# Fitting a nanobody to a helix and a strand

A lone tryptophan sits in a loop of our target, a bacterial polymerase nucleotidyl transferase domain-containing protein. It shares the binding site with a short strand and a helix that mixes greasy and charged side chains.

The target sequence: MFIHEREALKDVIQALRGRLRGKIVSAHAFGSRVRGSHNEWSDFDLLVIVDGRTTALEKEVIGIIVEEEMKKGLSFAPVVKDIREFELEKRFHTPFYENIVKEGVPL

The starting nanobody: EVQLVESGGGLVQPGGSLTLSCAASGFTFSDYYMAWYRQAPGKKRELVAFIFDDGTKLYMDSVKGRFTISRDNAKNSVYLQMNSLRAEDTAVYYCAAKNPRTSSWSWGQGTLVTVSS

This is the structural model for those sequences.
């Protein structure tokens, strides 16, 4: 993952934290763009962990990321998870959790 | 299987109007988020307009006030009304469907819009 792309992802997360104060627990980039196995059509897979996930909060997160995609000309694929859901994945060592530990990039 | 078929592209003069349509099948249309992307020669694909399942709309800055995305869940269709077209709007326009559960996108084959004087 190029340094310019990593900085753009951090800007997106900063926009999320600024607009959704207190709701964003953590964020990670993952997937083919992090591995370097991507093509020009590949999205940046983003894990956004929130506290108190509701349909409304999830749509707010997606909307902000879509706005940033439009501004930056990058393609994002957000995955929104509640912190409690993610802690269960950690406890049970799900393939998703293990992949984030193995190759995820904290933002 | 998700299928998206765009139509309505063509040649139009600057200042003109054009309506793009996208017929969707193979999924529960009302559950999906829909979008229009475009790609001009030699440029990266860009997200032009986005519409949530509930009809809430987002636009890139350069098309705000000129383009309108809409959806008709009864017809499994999404539309892009393009007004006040400019040369820089020339591109292949792609209909896209986002599965909100998996975050994956599905794509149509595209329809060409050429704005030329």
């Amino acid at each position: 993952m190029f340094i310019h792309e990593r900085e753009a992802l951090k800007d997106v997360i900063q926009a999320l934290r600024g607009r959704l104060r207190g709701k964003i627990v953590s964020a990670h980039a993952f997937g083919s763009r992090v591995r370097g196995s991507h093509n020009e059509w590949s999205d940046f897979d983003l894990l956004v962990i929130v506290d108190g996930r509701t349909t409304a909060l999830e749509k707010e997160v997606i909307g902000i990321i879509v706005e940033e995609e439009m501004k930056k000309g990058l393609s994002f694929a957000p995955v929104v998870k509640d912190i409690r859901e993610f802690e269960l994945e950690k406890r049970f060592h799900t393939p998703f959790y293990e992949n984030i530990v193995k190759e995820g990039v904290p933002l | 299987e998700v299928q998206l078929v765009e139509s309505g592209g063509g040649l139009v003069q600057p200042g003109g109007s054009l309506t793009l349509s996208c017929a969707a099948s193979g999924f529960t249309f009302s559950d999906y988020y829909m979008a229009w992307y475009r790609q001009a020669p030699g440029k990266k694909r860009e997200l032009v307009a986005f519409i949530f399942d509930d009809g809430t709309k987002l636009y890139m800055d350069s098309v705000k006030g000129r383009f309108t995305i809409s959806r008709d869940n009864a017809k499994n269709s999404v539309y892009l009304q393009m007004n006040s077209l400019r040369a820089e709007d020339t591109a292949v326009y792609y209909c896209a469907a986002k599965n909100p559960r998996t975050s994956s996108w599905s794509w149509g084959q595209g329809t060409l819009v050429t704005v030329s004087s």

All structures and binding effects here are computed estimates, and only experiments could confirm them. Residues are numbered sequentially along each chain, not by an antibody scheme.

At the start, the nanobody's framework residues Gln39 and Arg45 rest against that tryptophan, the target's Trp41. The binding loops CDR1 and CDR2 cover the helix, while CDR3 reaches the strand. Each variant edits the best nanobody so far, called the template.

## CDR2 along the helix

What happens on changing phenylalanine 52 to leucine, aspartate 53 to asparagine and leucine 58 to asparagine? In CDR2, Phe52 covers the target's Lys59, Ile62 and Gly63, Asp53 forms a salt bridge with that lysine, and Leu58 lies along the target's Gly63, Val66 and Glu67. Predicted affinity decreases sharply, and no reliable bound arrangement emerges. Losing a charge and nonpolar surface together probably loosens the hold on the helix.

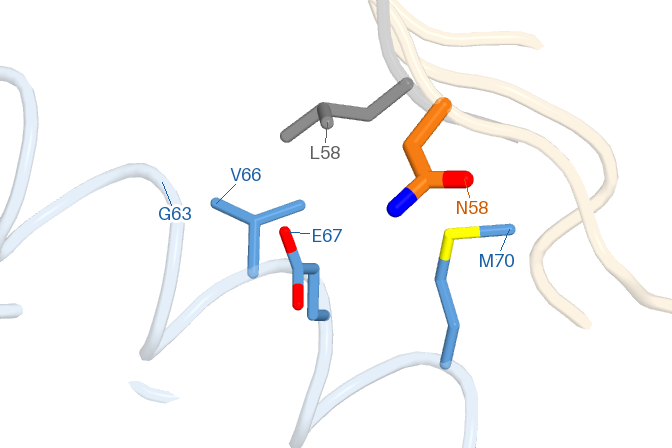
Leucine 58 to asparagine, with the old side chain gray, the new one orange, and target Gly63, Val66, Glu67 and Met70 blue. The close-ups each come from a single predicted structure, whose polar contacts are dashed; a bond that most other predictions lack is treated as absent in the text.

What about just aspartate 53 to asparagine and leucine 58 to asparagine, which alter the same salt bridge and helix contacts? This variant is less likely to bind, by the model, and its placement is also uncertain. The drop is smaller, suggesting that replacing the binder's Phe52 adds a cost of its own.

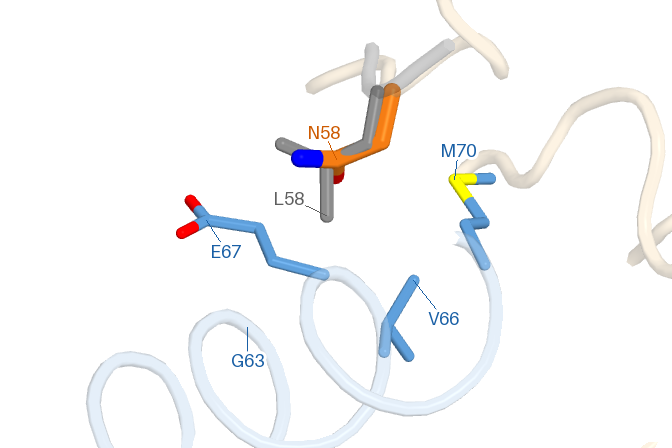
Leucine 58 to asparagine, beside target Gly63, Val66, Glu67 and Met70.

## CDR3 beside the strand

How does CDR3 respond to changing serine 103 to glycine and serine 104 to arginine? Ser103 hydrogen bonds to the backbone of the target's Pro78, while Ser104 has no lasting contact. Predicted affinity increases, and this becomes the template. Gly103 only grazes the target's Ala77 and Pro78, and Arg104 finds no steady partner, but the binder's Trp105 gains a hydrogen bond to the target's Phe76 backbone. Glycine's flexibility may let the loop settle differently, though neither edit is tested alone.

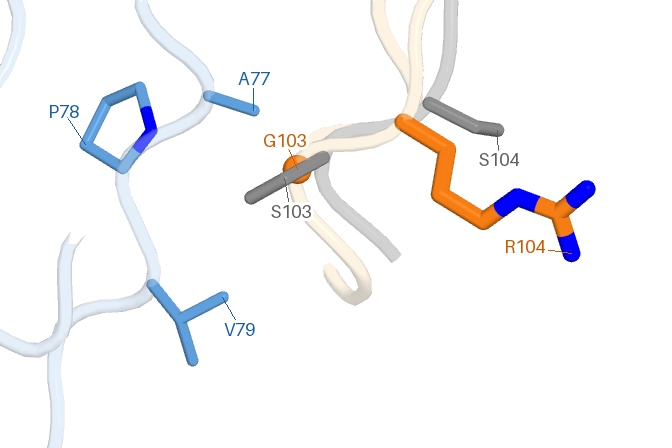
Serine 103 to glycine and serine 104 to arginine, near target Ala77, Pro78 and Val79.

## The rings facing the helix

What follows from changing tyrosine 33 to valine, phenylalanine 50 to isoleucine and phenylalanine 52 to glutamate? Tyr33, in CDR1, and Phe52 both press against the target's Lys59 and Ile62, and Phe50 covers its Val66. Binding becomes far less likely, by the model, with no dependable complex. Smaller or charged side chains probably cannot replace the broad surfaces of these rings.

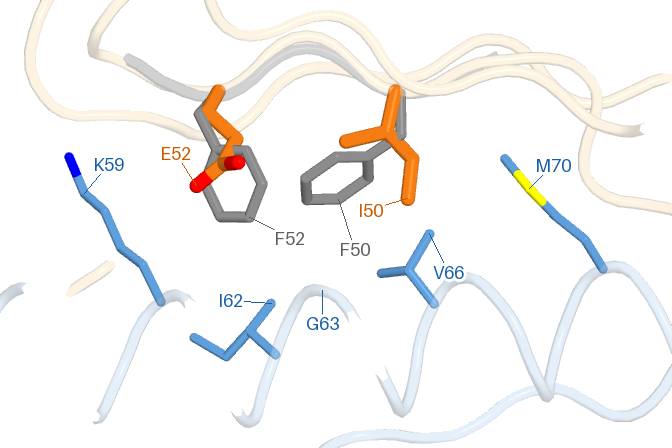
Phenylalanine 52 to glutamate and phenylalanine 50 to isoleucine, overlaid on the template's pose near target Lys59, Ile62 and Val66.

And if we change tyrosine 33 to arginine, leucine 58 to tyrosine and threonine 102 to serine? Tyr33 meets the target's Lys59 and Ile62, Leu58 meets its Gly63 and Val66, and Thr102 brushes its Val79. Predicted affinity decreases. Arg33 pairs with the target's Glu58 and Tyr58 extends to its Glu67 and Met70, but the binder's Asp53 loses its salt bridge. The new contacts apparently do not repay what is lost around the target's Lys59.

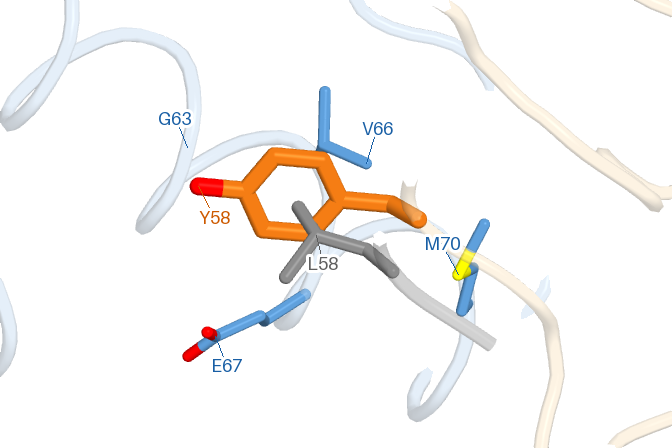
Leucine 58 to tyrosine, against target Gly63, Val66, Glu67 and Met70.

What does changing tyrosine 33 to arginine do alongside phenylalanine 52 to leucine? Both rings lean on the target's Lys59 and Ile62. The result is a large decrease in predicted affinity, with no trustworthy placement. A lysine's long carbon stem suits aromatic neighbours, and removing both may leave it poorly covered.

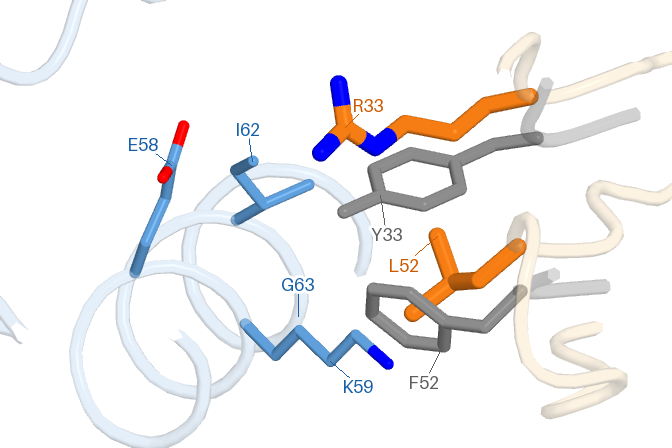
Tyrosine 33 to arginine and phenylalanine 52 to leucine, near target Glu58, Lys59, Ile62 and Gly63.

## Where helix and strand meet

What comes of changing asparagine 99 to arginine, threonine 102 to serine and tryptophan 105 to leucine? In CDR3, Asn99 has no regular partner, Thr102 skims the target's Val79, and Trp105 bonds to its Phe76 backbone. By the model, this variant is more likely to bind, so all three edits carry forward. Arg99 makes no stable contact, while Ser102 and Leu105 lightly touch the target's Pro78 and Asp43, respectively. Elsewhere, the binder's Lys44 gains a hydrogen bond to the target's Gly73 backbone, and the binder's Arg101 nears the target's like-charged Arg53. These contacts do not clearly explain the gain.

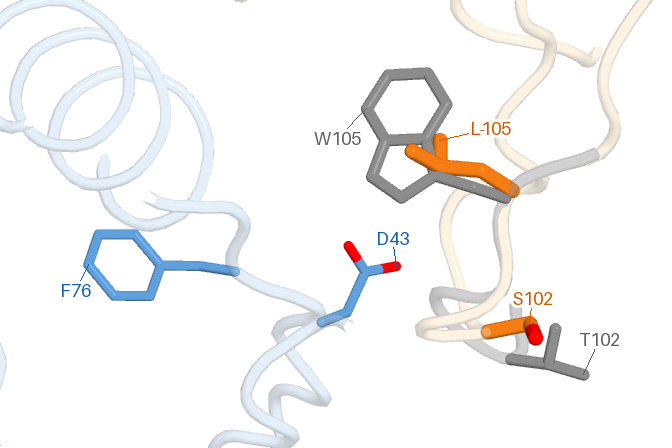
Tryptophan 105 to leucine and threonine 102 to serine, with target Asp43 and Phe76.

How do phenylalanine 52 to tyrosine, lysine 98 to phenylalanine and glycine 103 to serine fare together? Phe52 covers the target's Lys59, Ile62 and Gly63, Lys98 rests on its Pro78, and Gly103 grazes the strand. Predicted affinity decreases. Tyr52 hydrogen bonds to the helix backbone and Phe98 spans the target's Ile62 and Pro78, while Ser103 makes only light contact. The binder's Lys44 loses its hydrogen bond, however, and Leu58 leaves the target's Gly63. Accommodating the new side chains may shift the nanobody unfavorably.

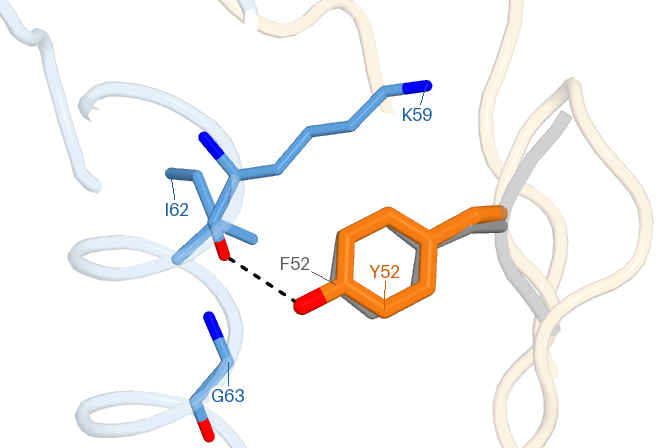
Phenylalanine 52 to tyrosine, beside target Lys59, Ile62 and Gly63.

What if lysine 98 to phenylalanine comes instead with serine 102 to threonine and leucine 105 to tryptophan? Lys98 sits on the target's Pro78, Ser102 brushes that proline, and Leu105 just reaches the target's Asp43. Predicted affinity increases, giving a new template. Phe98 again spans the target's Ile62 and Pro78, Thr102 skims its Val79, and Trp105 bonds to its Phe76 backbone while lying against its Ala77. The two aromatic side chains plausibly anchor CDR3 across helix and strand.

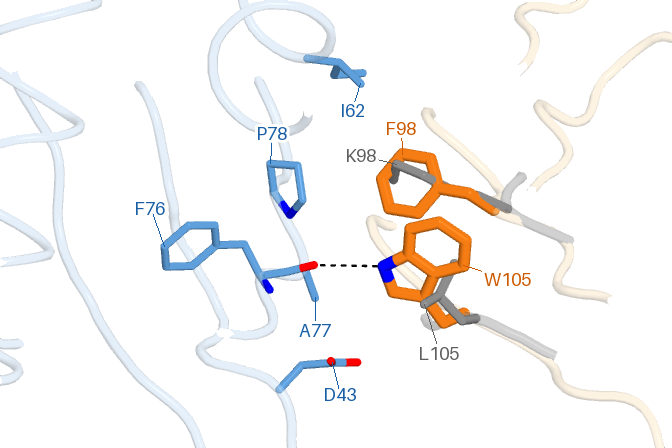
Lysine 98 to phenylalanine and leucine 105 to tryptophan, with target Ile62, Phe76, Ala77 and Pro78.

What is the effect of changing phenylalanine 52 to aspartate, phenylalanine 98 to asparagine and glycine 103 to isoleucine? Phe52 now rests on the target's Lys59, Phe98 on its Ile62 and Pro78, and Gly103 lies lightly along the strand. The variant is much less likely to bind, by the model, and cannot be placed with confidence. Small polar groups probably suit those nonpolar contacts poorly, and isoleucine may crowd the strand.

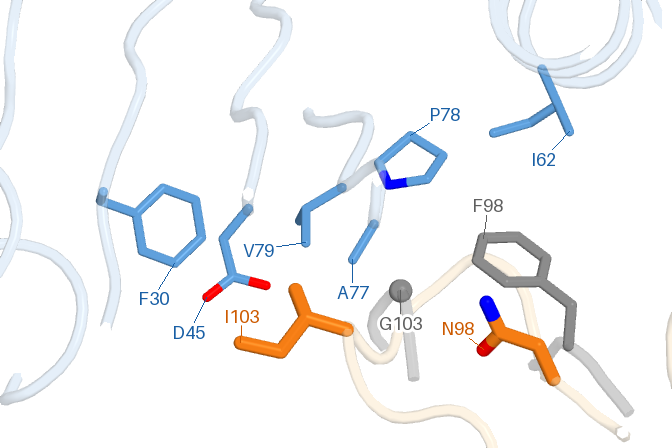
Glycine 103 to isoleucine and phenylalanine 98 to asparagine, near target Ile62, Ala77, Pro78 and Val79.

How about phenylalanine 52 to glutamate, phenylalanine 98 to tyrosine and proline 100 to tyrosine? The phenylalanines cover the target's Lys59, Ile62 and Pro78, while Pro100 grazes its Glu58, Ile62 and Val79. Predicted affinity decreases steeply, leaving no reliable structure to inspect. Glutamate could attract the lysine but offers no ring, and losing proline may loosen CDR3.

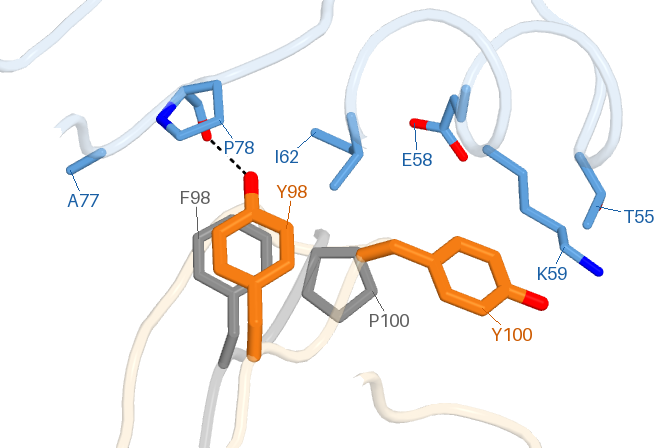
Phenylalanine 98 to tyrosine and proline 100 to tyrosine, near target Glu58, Lys59, Ile62 and Pro78.

Where do phenylalanine 50 to tyrosine, phenylalanine 98 to leucine and glycine 103 to tyrosine lead? Phe50 covers the target's Val66, Phe98 bridges its Ile62 and Pro78, and Gly103 skims the strand. By the model, binding is far less likely, and the arrangement is unresolved. A buried hydroxyl, a smaller bridge or added bulk beside the strand could each contribute.

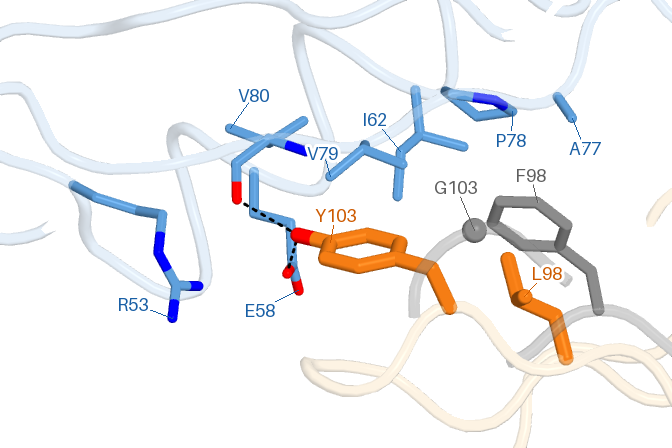
Glycine 103 to tyrosine and phenylalanine 98 to leucine, near target Ile62, Ala77, Pro78 and Val79.

What happens with aspartate 53 to threonine, aspartate 54 to serine and phenylalanine 98 to glycine? Both aspartates form salt bridges with the target's Lys59, and Phe98 contacts its Ile62 and Pro78. Predicted affinity decreases greatly, with no convincing complex. Neutral side chains cannot balance the lysine's charge and glycine probably leaves a gap, but the costs cannot be separated.

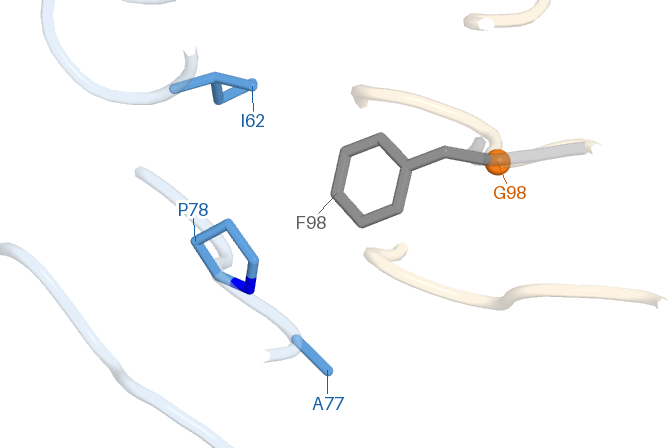
Phenylalanine 98 to glycine, overlaid on the template's pose with target Ile62, Ala77 and Pro78.

What if the only edits are phenylalanine 98 to lysine and tryptophan 105 to leucine? Phe98 meets the target's Ile62 and Pro78, and Trp105 its Phe76 and Ala77. This pair makes binding much less likely, by the model. Lys98 merely brushes the strand and Leu105 the target's Asp43. Since the binder's Thr102 stays, the result supports the value of the two aromatics together.

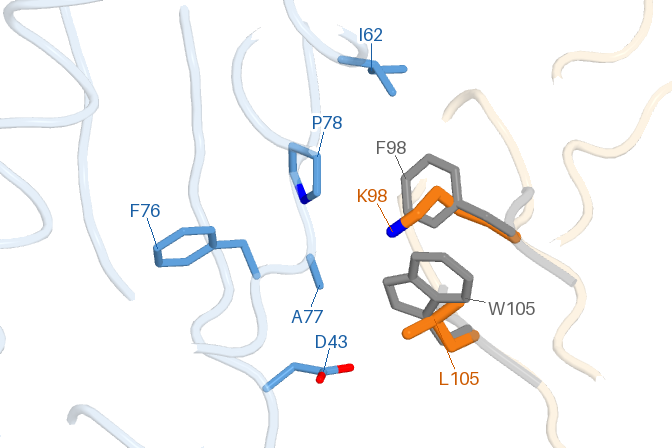
Phenylalanine 98 to lysine and tryptophan 105 to leucine, with target Asp43, Ile62, Phe76 and Pro78.

## Across CDR2 and CDR3

How does the template take phenylalanine 52 to leucine, arginine 99 to asparagine and glycine 103 to serine? Phe52 leans on the target's Lys59, Arg99 has no steady partner, and Gly103 grazes the strand. Predicted affinity decreases substantially. Ser103 bonds to the target's Pro78 backbone and meets its Val79, but neither Leu52 nor Asn99 holds a contact. The binder's Tyr33, Tyr37 and Arg45 also lose packing, suggesting that the interface loosens widely.

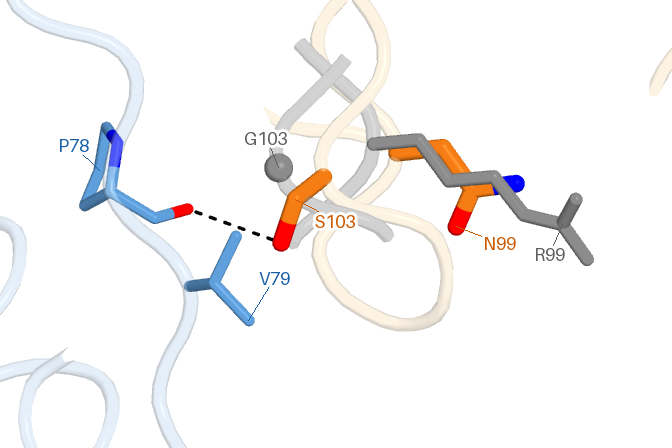
Glycine 103 to serine and arginine 99 to asparagine, with target Pro78 and Val79.

What results from changing phenylalanine 50 to leucine, phenylalanine 52 to leucine and tyrosine 59 to isoleucine? The phenylalanines cover the target's Val66 and Lys59, while the binder's Tyr59 just reaches the target's Met70. The model finds binding far less likely and gives no secure placement. All three replacements are greasy, so shape and size seem to matter too.

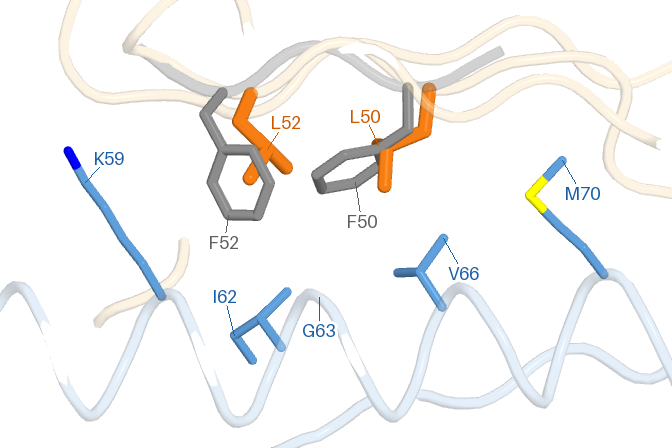
Phenylalanines 50 and 52 to leucine, near target Lys59, Ile62, Val66 and Met70.

## The whole interface

The best design carries four net edits: lysine 98 to phenylalanine, asparagine 99 to arginine, serine 103 to glycine and serine 104 to arginine. By the model, it is far more likely to bind than the start, and its interface is confidently predicted.

Its sequence: EVQLVESGGGLVQPGGSLTLSCAASGFTFSDYYMAWYRQAPGKKRELVAFIFDDGTKLYMDSVKGRFTISRDNAKNSVYLQMNSLRAEDTAVYYCAAFRPRTGRWSWGQGTLVTVSS

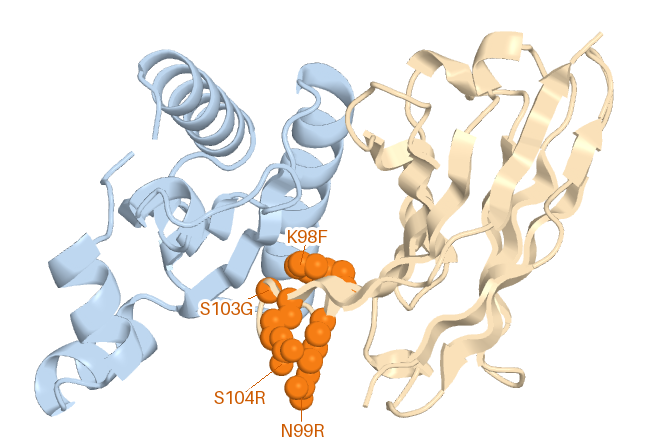
The final complex, with the target pale blue, the binder pale orange, and side chains that differ from the start as orange spheres.

Along the helix, the predictions favor a binder with aromatic Tyr33, Phe50 and Phe52 over the target's Lys59, Ile62 and Val66, and acidic Asp53 and Asp54 beside that lysine. Nonpolar Leu58 covers the helix toward the target's Met70. The binder's Leu47, Met60 and Tyr37 also meet the helix, and its Gln39 and Arg45 meet the target's Trp41, though these framework positions go untested.

At the strand, the predictions favor Phe98 bridging the target's Ile62 and Pro78, together with Trp105 bonding to its Phe76 backbone. They lean toward glycine at binder position 103, although that position is never edited alone. They argue against trading the rings for smaller or charged side chains, neutralizing the aspartates, or giving up existing packing for a new polar contact. Above all, they favor keeping the binder's Phe52: every variant that replaces it, always alongside other edits, has lower predicted affinity.